# Design review: a minibinder against an SseB N-terminal domain protein

The target is an SseB protein N-terminal domain-containing protein from Pseudomonadota.

Target sequence: MNDETQEIFEPKNDLEHKLLAAANGEISSEELVAGLLDAQVFMPVEDEDIEIKGFQRSTKARPLVVQAEEGIHVLVLFSSPERAKVVVQEFPKFGGGLLAEFRWVLERIDAGAGVTINPGWEIGIDLDPETIAQLAQELLAEKAKLH

Starting binder sequence: GKSLELNIFIIKSNGDIFYQVRLKEKDVDDDLKLEEVELTAEEEEDEETGKKLLKYTSKVKFKDGDKEIEYEDTEVVDKDDDDSEVEFKYTLKQ

Predicted complex (target, then binder):
Amino acid sequence: MNDETQEIFEPKNDLEHKLLAAANGEISSEELVAGLLDAQVFMPVEDEDIEIKGFQRSTKARPLVVQAEEGIHVLVLFSSPERAKVVVQEFPKFGGGLLAEFRWVLERIDAGAGVTINPGWEIGIDLDPETIAQLAQELLAEKAKLH
Amino acid sequence: GKSLELNIFIIKSNGDIFYQVRLKEKDVDDDLKLEEVELTAEEEEDEETGKKLLKYTSKVKFKDGDKEIEYEDTEVVDKDDDDSEVEFKYTLKQ
Repeated sequence: MNDETQEIFEPKNDLEHKLLAAANGEISSEELVAGLLDAQVFMPVEDEDIEIKGFQRSTKARPLVVQAEEGIHVLVLFSSPERAKVVVQEFPKFGGGLLAEFRWVLERIDAGAGVTINPGWEIGIDLDPETIAQLAQELLAEKAKLH
Repeated sequence: GKSLELNIFIIKSNGDIFYQVRLKEKDVDDDLKLEEVELTAEEEEDEETGKKLLKYTSKVKFKDGDKEIEYEDTEVVDKDDDDSEVEFKYTLKQ
């Protein structure tokens, strides 16, 4: 499996299977979005302070955020670490990242931000700020049930 | 020459498990690259003592020319430790 065969998307995890299914029309975008809270995603981070022996939890890490049209900030995510190679090529300071559940990301995302998953790949999804806000509300409702 | 370094840290902090992944590339092209990473944490129990363990597994696949190079590594820690850190490091050079 290499970039020379990227016309064929070979899913490597559950999220990638769902992304492919949505692209093929086998599930709706609503079904894909409904499952995202439990999905594992890779979030590229710029971490200037990490040393081989002295790494920390990434509470100090700066995620990769780009500005879309109309000034909307968009958080860049990938379905797995290997999909993030385009980030290393264009943004060398983002050579590392966190593999975490999407719910973890939602707890820390700025209000009004959108999300893109797998920019630069044929199989991905863009989530506008309204969709992100709805998912955040669902997360809050879920956490309230566990009180 | 060409080199690729992948550092994976599995960090347990206050019962939460995080995976930090860092990829460093020097002078690489499409001929040397990371293809797949699979990281898991599974609870196990020692059959004789009943002690609870966490088994971390790192499965990594690289492309090196026409070859695929695959690594699978495991580390076991005491599940009752509230904090732990495990590192898997992979270095490829041409």

Every structure and every effect on binding described here comes from computation, not from experiment.

## Binder strand 3 and target Lys12, Pro81 and Glu82

Step 1 is p.Val37His. In the starting design, binder Val37 rests on target Pro81 and hydrogen-bonds through its backbone to target Glu82. The p.Val37His variant is predicted to bind the target worse, so the starting design remains the incumbent, the best design so far. No reliable bound arrangement emerges, but a larger, polar imidazole probably suits the proline ring less well than a compact valine.

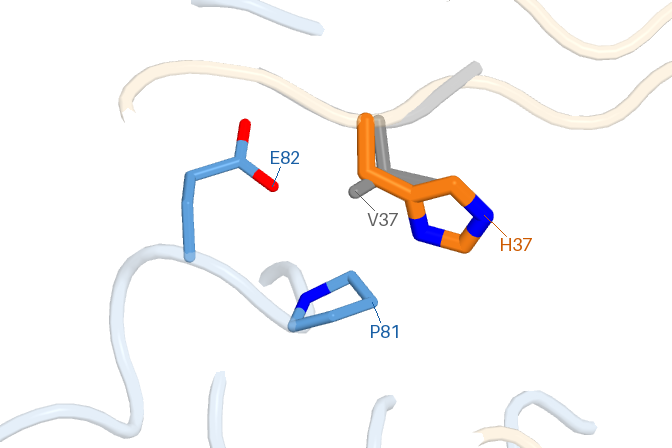
Binder p.Val37His is laid onto the earlier design's pose, with the old side chain gray, the new one orange, and target Pro81 and Glu82 blue. Here and below, any dashes link polar atoms that lie close in one sampled model; a bond that most other predictions lack is treated as absent in the text.

Step 2, p.Glu35Arg, reverses the charge of a binder residue that only grazes target Lys12 and Glu82. The variant's modelled grip on the target is looser than before. The arginine's contacts are uncertain, though repulsion from target Lys12 is one possible cause.

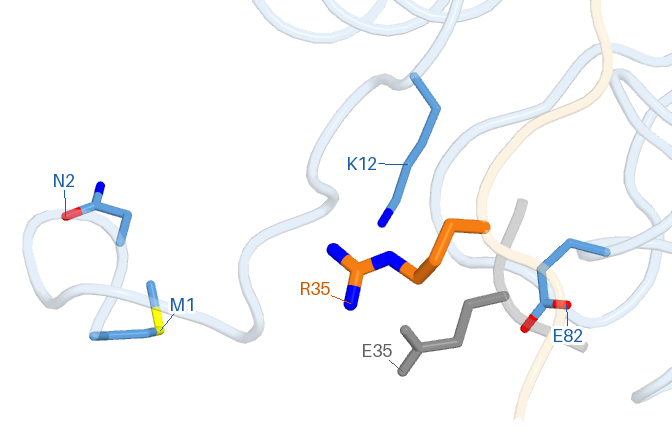
Binder p.Glu35Arg is shown with target Met1, Asn2, Lys12 and Glu82.

Step 3 replaces binder Leu34, which lies against target Glu82, with asparagine. Swap in p.Leu34Asn and the design is expected to end up a weaker binder. Its position on the target is unresolved; the short amide may fail to cover the glutamate's methylene groups as leucine can.

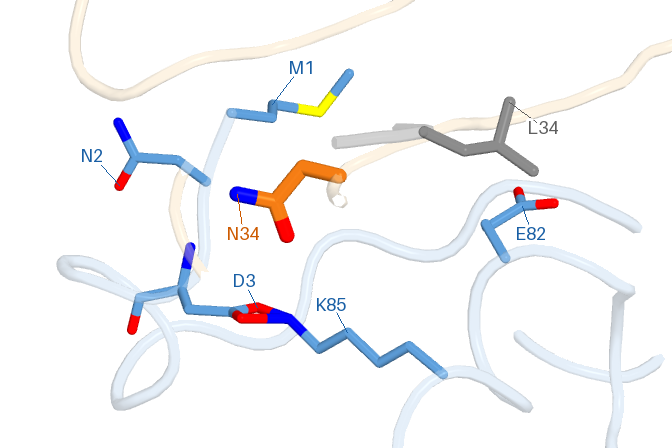
Binder p.Leu34Asn is overlaid on the earlier pose, with target residues including Glu82 and Lys85.

Step 4, p.Glu36Asp, shortens the binder side chain that leans on Lys12, in a target loop. The variant is computed to bind the target worse. It yields no dependable complex, but since the charge is unchanged, reach or aspartate's lower preference for strands may be responsible.

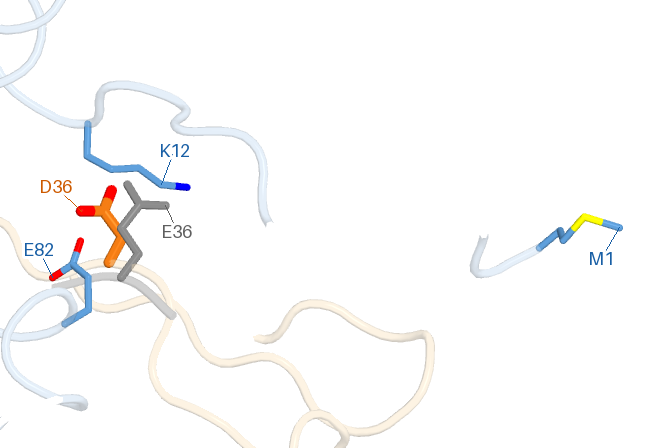
Binder p.Glu36Asp appears with target Met1, Lys12 and Glu82.

Step 5, p.Leu34His, returns to the binder leucine that covers target Glu82. This variant's predicted grip is looser than the incumbent's. The histidine cannot be placed with confidence. Two differently shaped polar residues now fall short here, which suggests a preference for a nonpolar side chain.

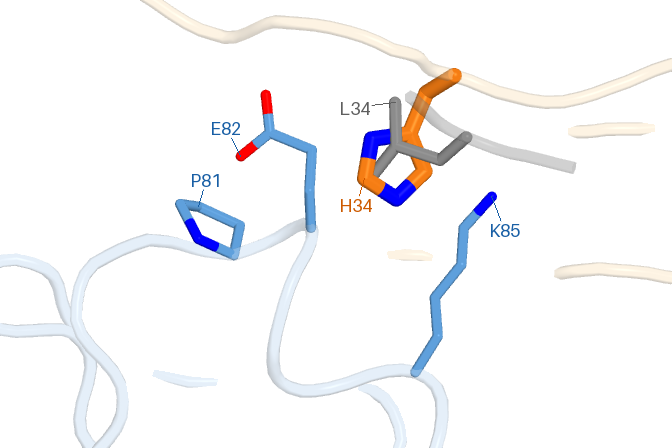
Binder p.Leu34His is drawn with target Pro81, Glu82 and Lys85.

## The strand pairing and its flanking surfaces

Step 6 is p.Phe18Leu + p.Gln20Trp, both in binder strand 2, whose backbone pairs with target Gly95, Gly97 and Leu99. Binder Phe18 touches target Arg57 and Trp104, and binder Gln20 touches target Leu98. Swap in both and the design ends up a stronger binder by prediction, becoming the incumbent.

Binder Leu18 keeps only the contact with target Trp104, while Trp20 spreads across target Val45, Arg57, Ser58, Ala61 and Leu98. The binder also shifts, and its Ser13 loses a hydrogen bond to target Arg57. The indole may bury more surface, or the smaller leucine may let the strand settle better; this step cannot separate the two.

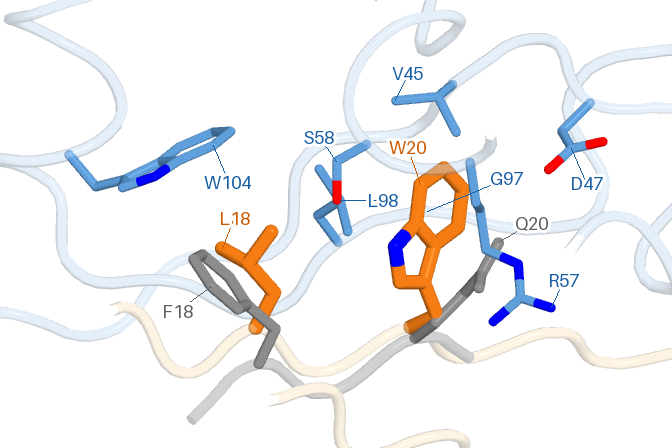
Binder p.Phe18Leu + p.Gln20Trp is shown with target residues including Val45, Arg57, Ser58, Leu98 and Trp104.

Step 7, p.Val37Lys, again replaces the binder valine on target Pro81. The variant is predicted to bind the target far worse than the incumbent. No trustworthy pose results. Taken with the histidine variant, this suggests that the spot beside the proline disfavors longer, polar side chains.

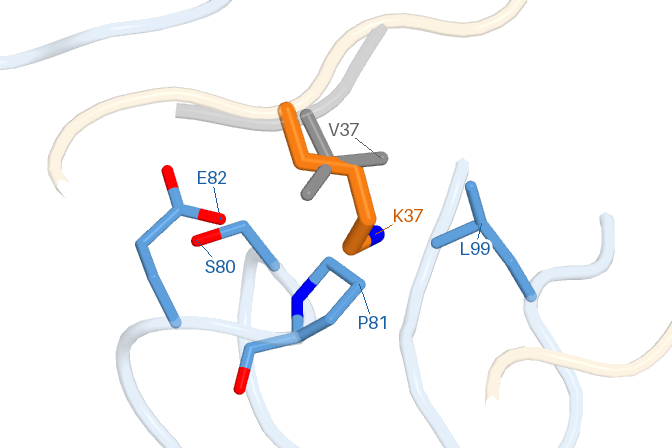
Binder p.Val37Lys is superimposed on the earlier pose, with target Ser80, Pro81, Glu82 and Leu99.

Step 8 is p.Arg22Val + p.Leu23Val. Binder Arg22 lies against target Ile50 and Gly96, and binder Leu23 shares a backbone hydrogen bond with target Gly95. The variant's computed grip on the target is far looser than before. Its contacts cannot be read reliably. Losing arginine's long reach is a plausible cause, but neither substitution is tested alone.

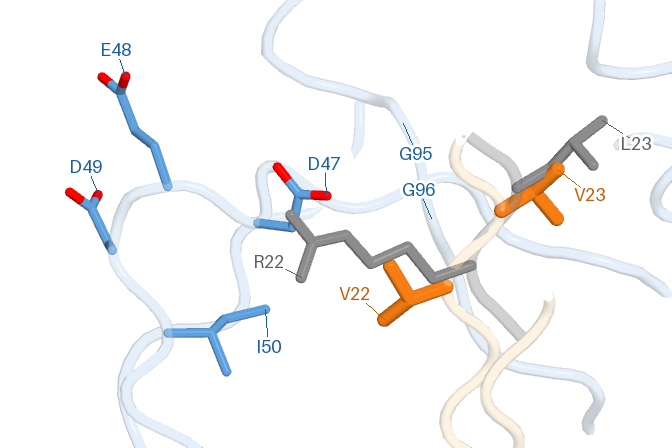
Binder p.Arg22Val + p.Leu23Val appears with target Asp47 through Ile50, Gly95 and Gly96.

Step 9 puts tryptophan in place of binder Tyr19, which both packs against target Leu99 and pairs with its backbone. With p.Tyr19Trp swapped in, the design is expected to be a much weaker binder. The model settles on no clear complex. Tryptophan can make the same backbone bond, so its bulk probably crowds the pairing.

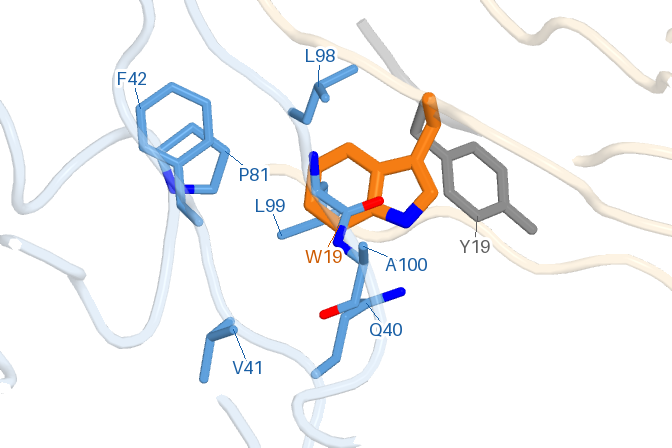
Binder p.Tyr19Trp is laid onto the earlier pose, with target residues including Gln40, Phe42, Pro81 and Leu99.

Step 10, p.Leu18Lys, alters the binder leucine that sits on Trp104, in a target helix. The variant is modelled as binding the target far worse. Where the lysine would lie is unclear. Phenylalanine and leucine both offer this tryptophan a nonpolar partner, whereas lysine may pay a price for partly burying its charge.

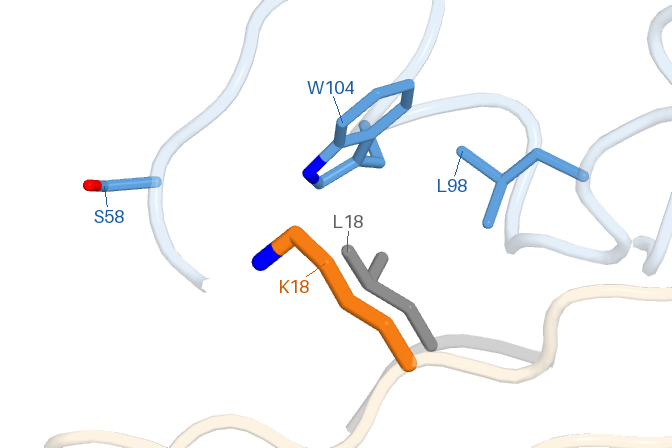
Binder p.Leu18Lys is drawn with target Ser58, Leu98 and Trp104.

## The target's Trp104 helix and Lys12 loop

Step 11 is p.Ser13Glu, in binder strand 1, where the incumbent's serine has no lasting contact with the target. The variant's predicted grip is far tighter than before, and the substitution is carried forward.

Binder Glu13 only brushes target Trp104 and Arg108. Elsewhere, binder Asp16 comes to rest on target Trp104, near the like-charged Glu107. Binder Val37 regains its backbone hydrogen bond to target Glu82, and binder Arg22 leaves target Gly96. Attraction between the new carboxylate and target Arg108 may help seat the binder, though such light contacts do not by themselves explain so large a gain.

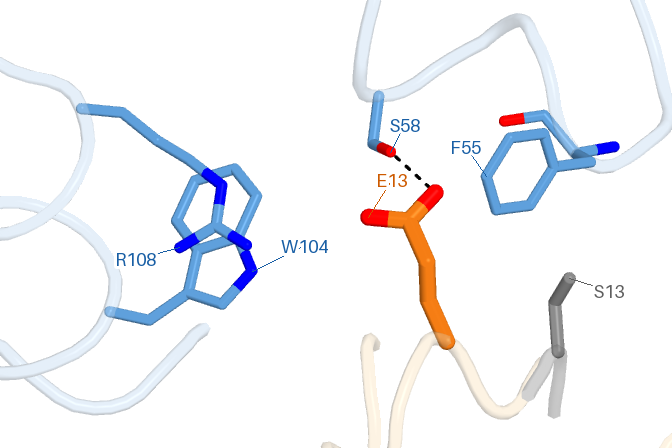
Binder p.Ser13Glu is shown with target Phe55, Ser58, Trp104 and Arg108.

Step 12 changes Glu38, a binder strand 3 residue with no consistent target partner, to lysine. Swap in p.Glu38Lys and the design is computed to be a stronger binder, making it the incumbent. Binder Lys38 hydrogen-bonds to the backbone of target Lys12. The likely advantage is that an ammonium group can donate to a backbone carbonyl, which a carboxylate cannot. In this design's model, binder Glu13 also hydrogen-bonds to target Thr59 and Trp104 and forms a salt bridge with target Arg108.

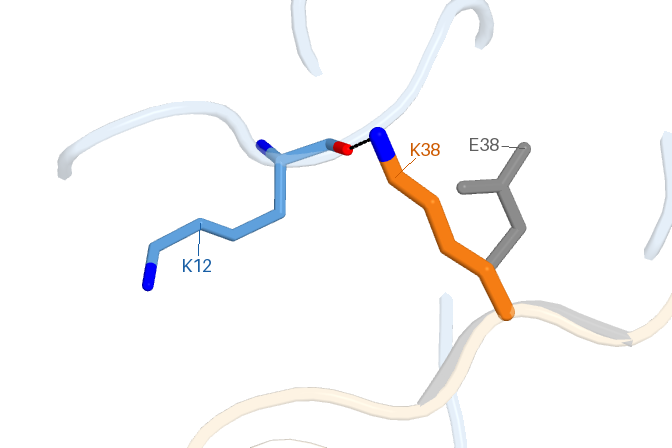
Binder p.Glu38Lys appears with target Lys12.

Step 13, p.Asp16Ser, removes the binder carboxylate that lies on target Trp104 close to target Glu107. The variant is predicted to bind the target about as well, and the incumbent stays. Binder Ser16 scarcely reaches the tryptophan, and binder Phe9 loses its contact with target Phe55. Relief of charge repulsion may offset the lost packing.

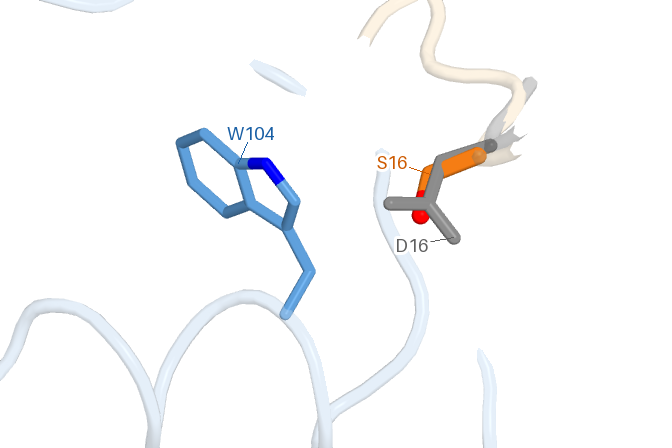
Binder p.Asp16Ser is drawn with target Trp104.

## The end of the pairing at target Gly95

Step 14, p.Leu23His, changes the binder residue whose backbone bonds to target Gly95. The variant's modelled grip is about as tight as before, so leucine stays. Binder His23 keeps that bond, which needs no particular side chain and may explain the tolerance. Binder Leu18 gains contact with target Thr59, while binder Phe9 leaves target Phe55 and binder Glu13 loses its hydrogen bond to target Trp104.

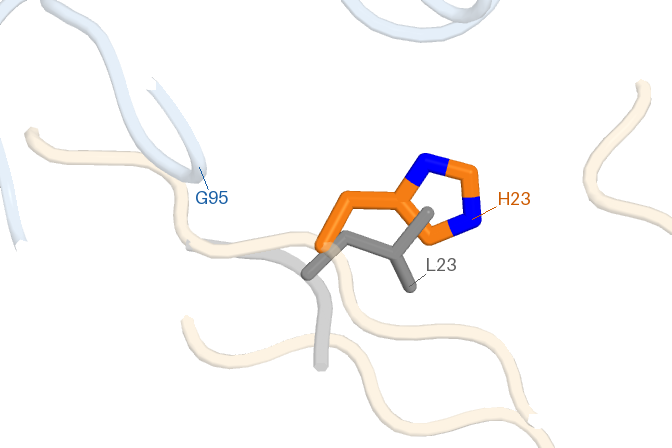
Binder p.Leu23His is shown with target Gly95.

Step 15 puts proline at the same binder position, where leucine pairs with target Gly95. Swap in p.Leu23Pro and the design is expected to bind much like the incumbent, which is retained. Proline has no amide hydrogen, and the bond gives way to a glancing contact. Binder Phe9 and Val21 also come away from target Phe55 and Phe42, respectively. This end of the pairing thus appears dispensable. That points toward p.Arg22Val as the trouble in step 8, without proving it.

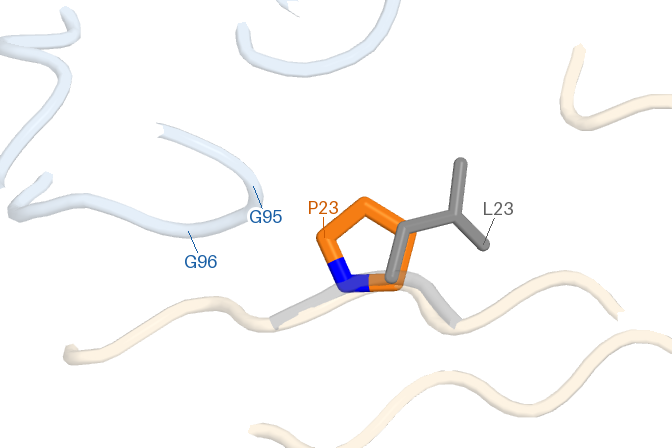
Binder p.Leu23Pro appears with target Gly95 and Gly96.

## Around target Phe55 and Arg57

Step 16, p.Trp20Asp, replaces the binder indole that covers target Val45, Arg57, Ala61 and Leu98. The variant is computed to bind the target about as well, and tryptophan is kept. Binder Asp20 still touches target Arg57 and Leu98 and forms a salt bridge with the arginine. That charge pair may compensate for the lost nonpolar surface, so a large ring does not seem essential here.

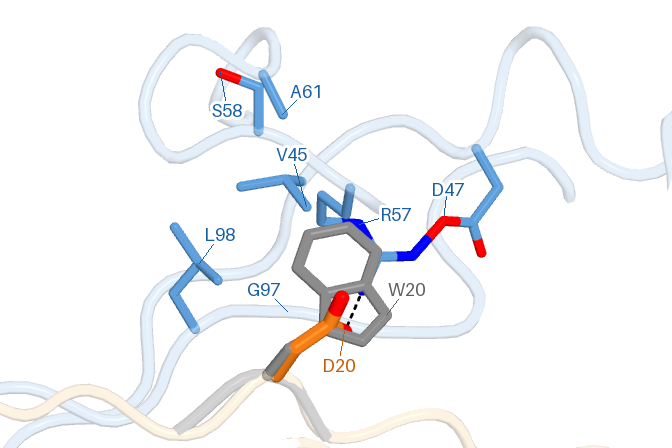
Binder p.Trp20Asp is drawn with target residues including Val45, Arg57, Ala61 and Leu98.

Step 17, p.Phe9Tyr, adds a hydroxyl to the binder ring that meets target Phe55. The variant's predicted grip is not appreciably tighter or looser, and the incumbent stands. Binder Tyr9 holds no persistent contact with the target. The ring contact also disappears without a clear penalty in steps 13 to 15, so it probably contributes little.

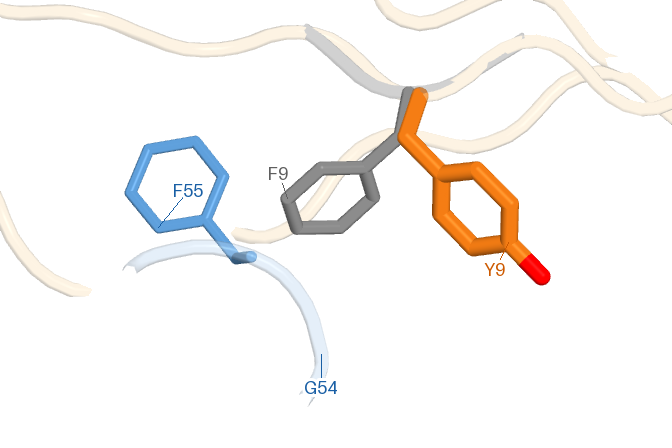
Binder p.Phe9Tyr is shown with target Gly54 and Phe55.

## The whole interface

The best design of the series carries p.Ser13Glu + p.Phe18Leu + p.Gln20Trp + p.Glu38Lys. It is predicted to bind far better than the starting design, and its interface is modelled with confidence.

Final binder sequence: GKSLELNIFIIKENGDILYWVRLKEKDVDDDLKLEEVKLTAEEEEDEETGKKLLKYTSKVKFKDGDKEIEYEDTEVVDKDDDDSEVEFKYTLKQ

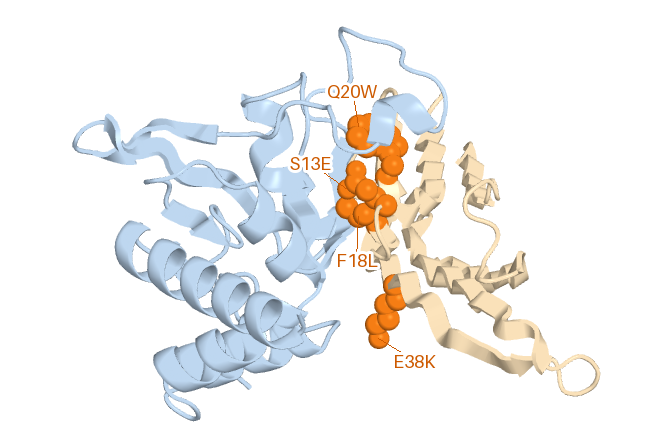
The final complex is shown with the target pale blue, the binder pale orange, and the side chains that differ from the start as orange spheres.

The predictions favor a binder strand that pairs with target Leu99 and Gly97 through binder Tyr19 and Val21. Around it they favor aliphatic side chains: binder Leu18 on target Trp104, Val37 on target Pro81 and Leu34 on target Glu82. Binder position 20 accepts either a broad tryptophan or an aspartate paired with target Arg57.

At the edges, the predictions favor long charged side chains: binder Glu13 near target Arg108, Glu36 against target Lys12, and Lys38 at that lysine's backbone. Binder positions 9, 16 and 23 tolerate the single substitutions tried, without gaining from them.

The binder changes to avoid, on these predictions, are lysine at 18, tryptophan at 19, polar replacements at 34 or 37, arginine at 35, the shorter aspartate at 36, and valines at 22 and 23 together.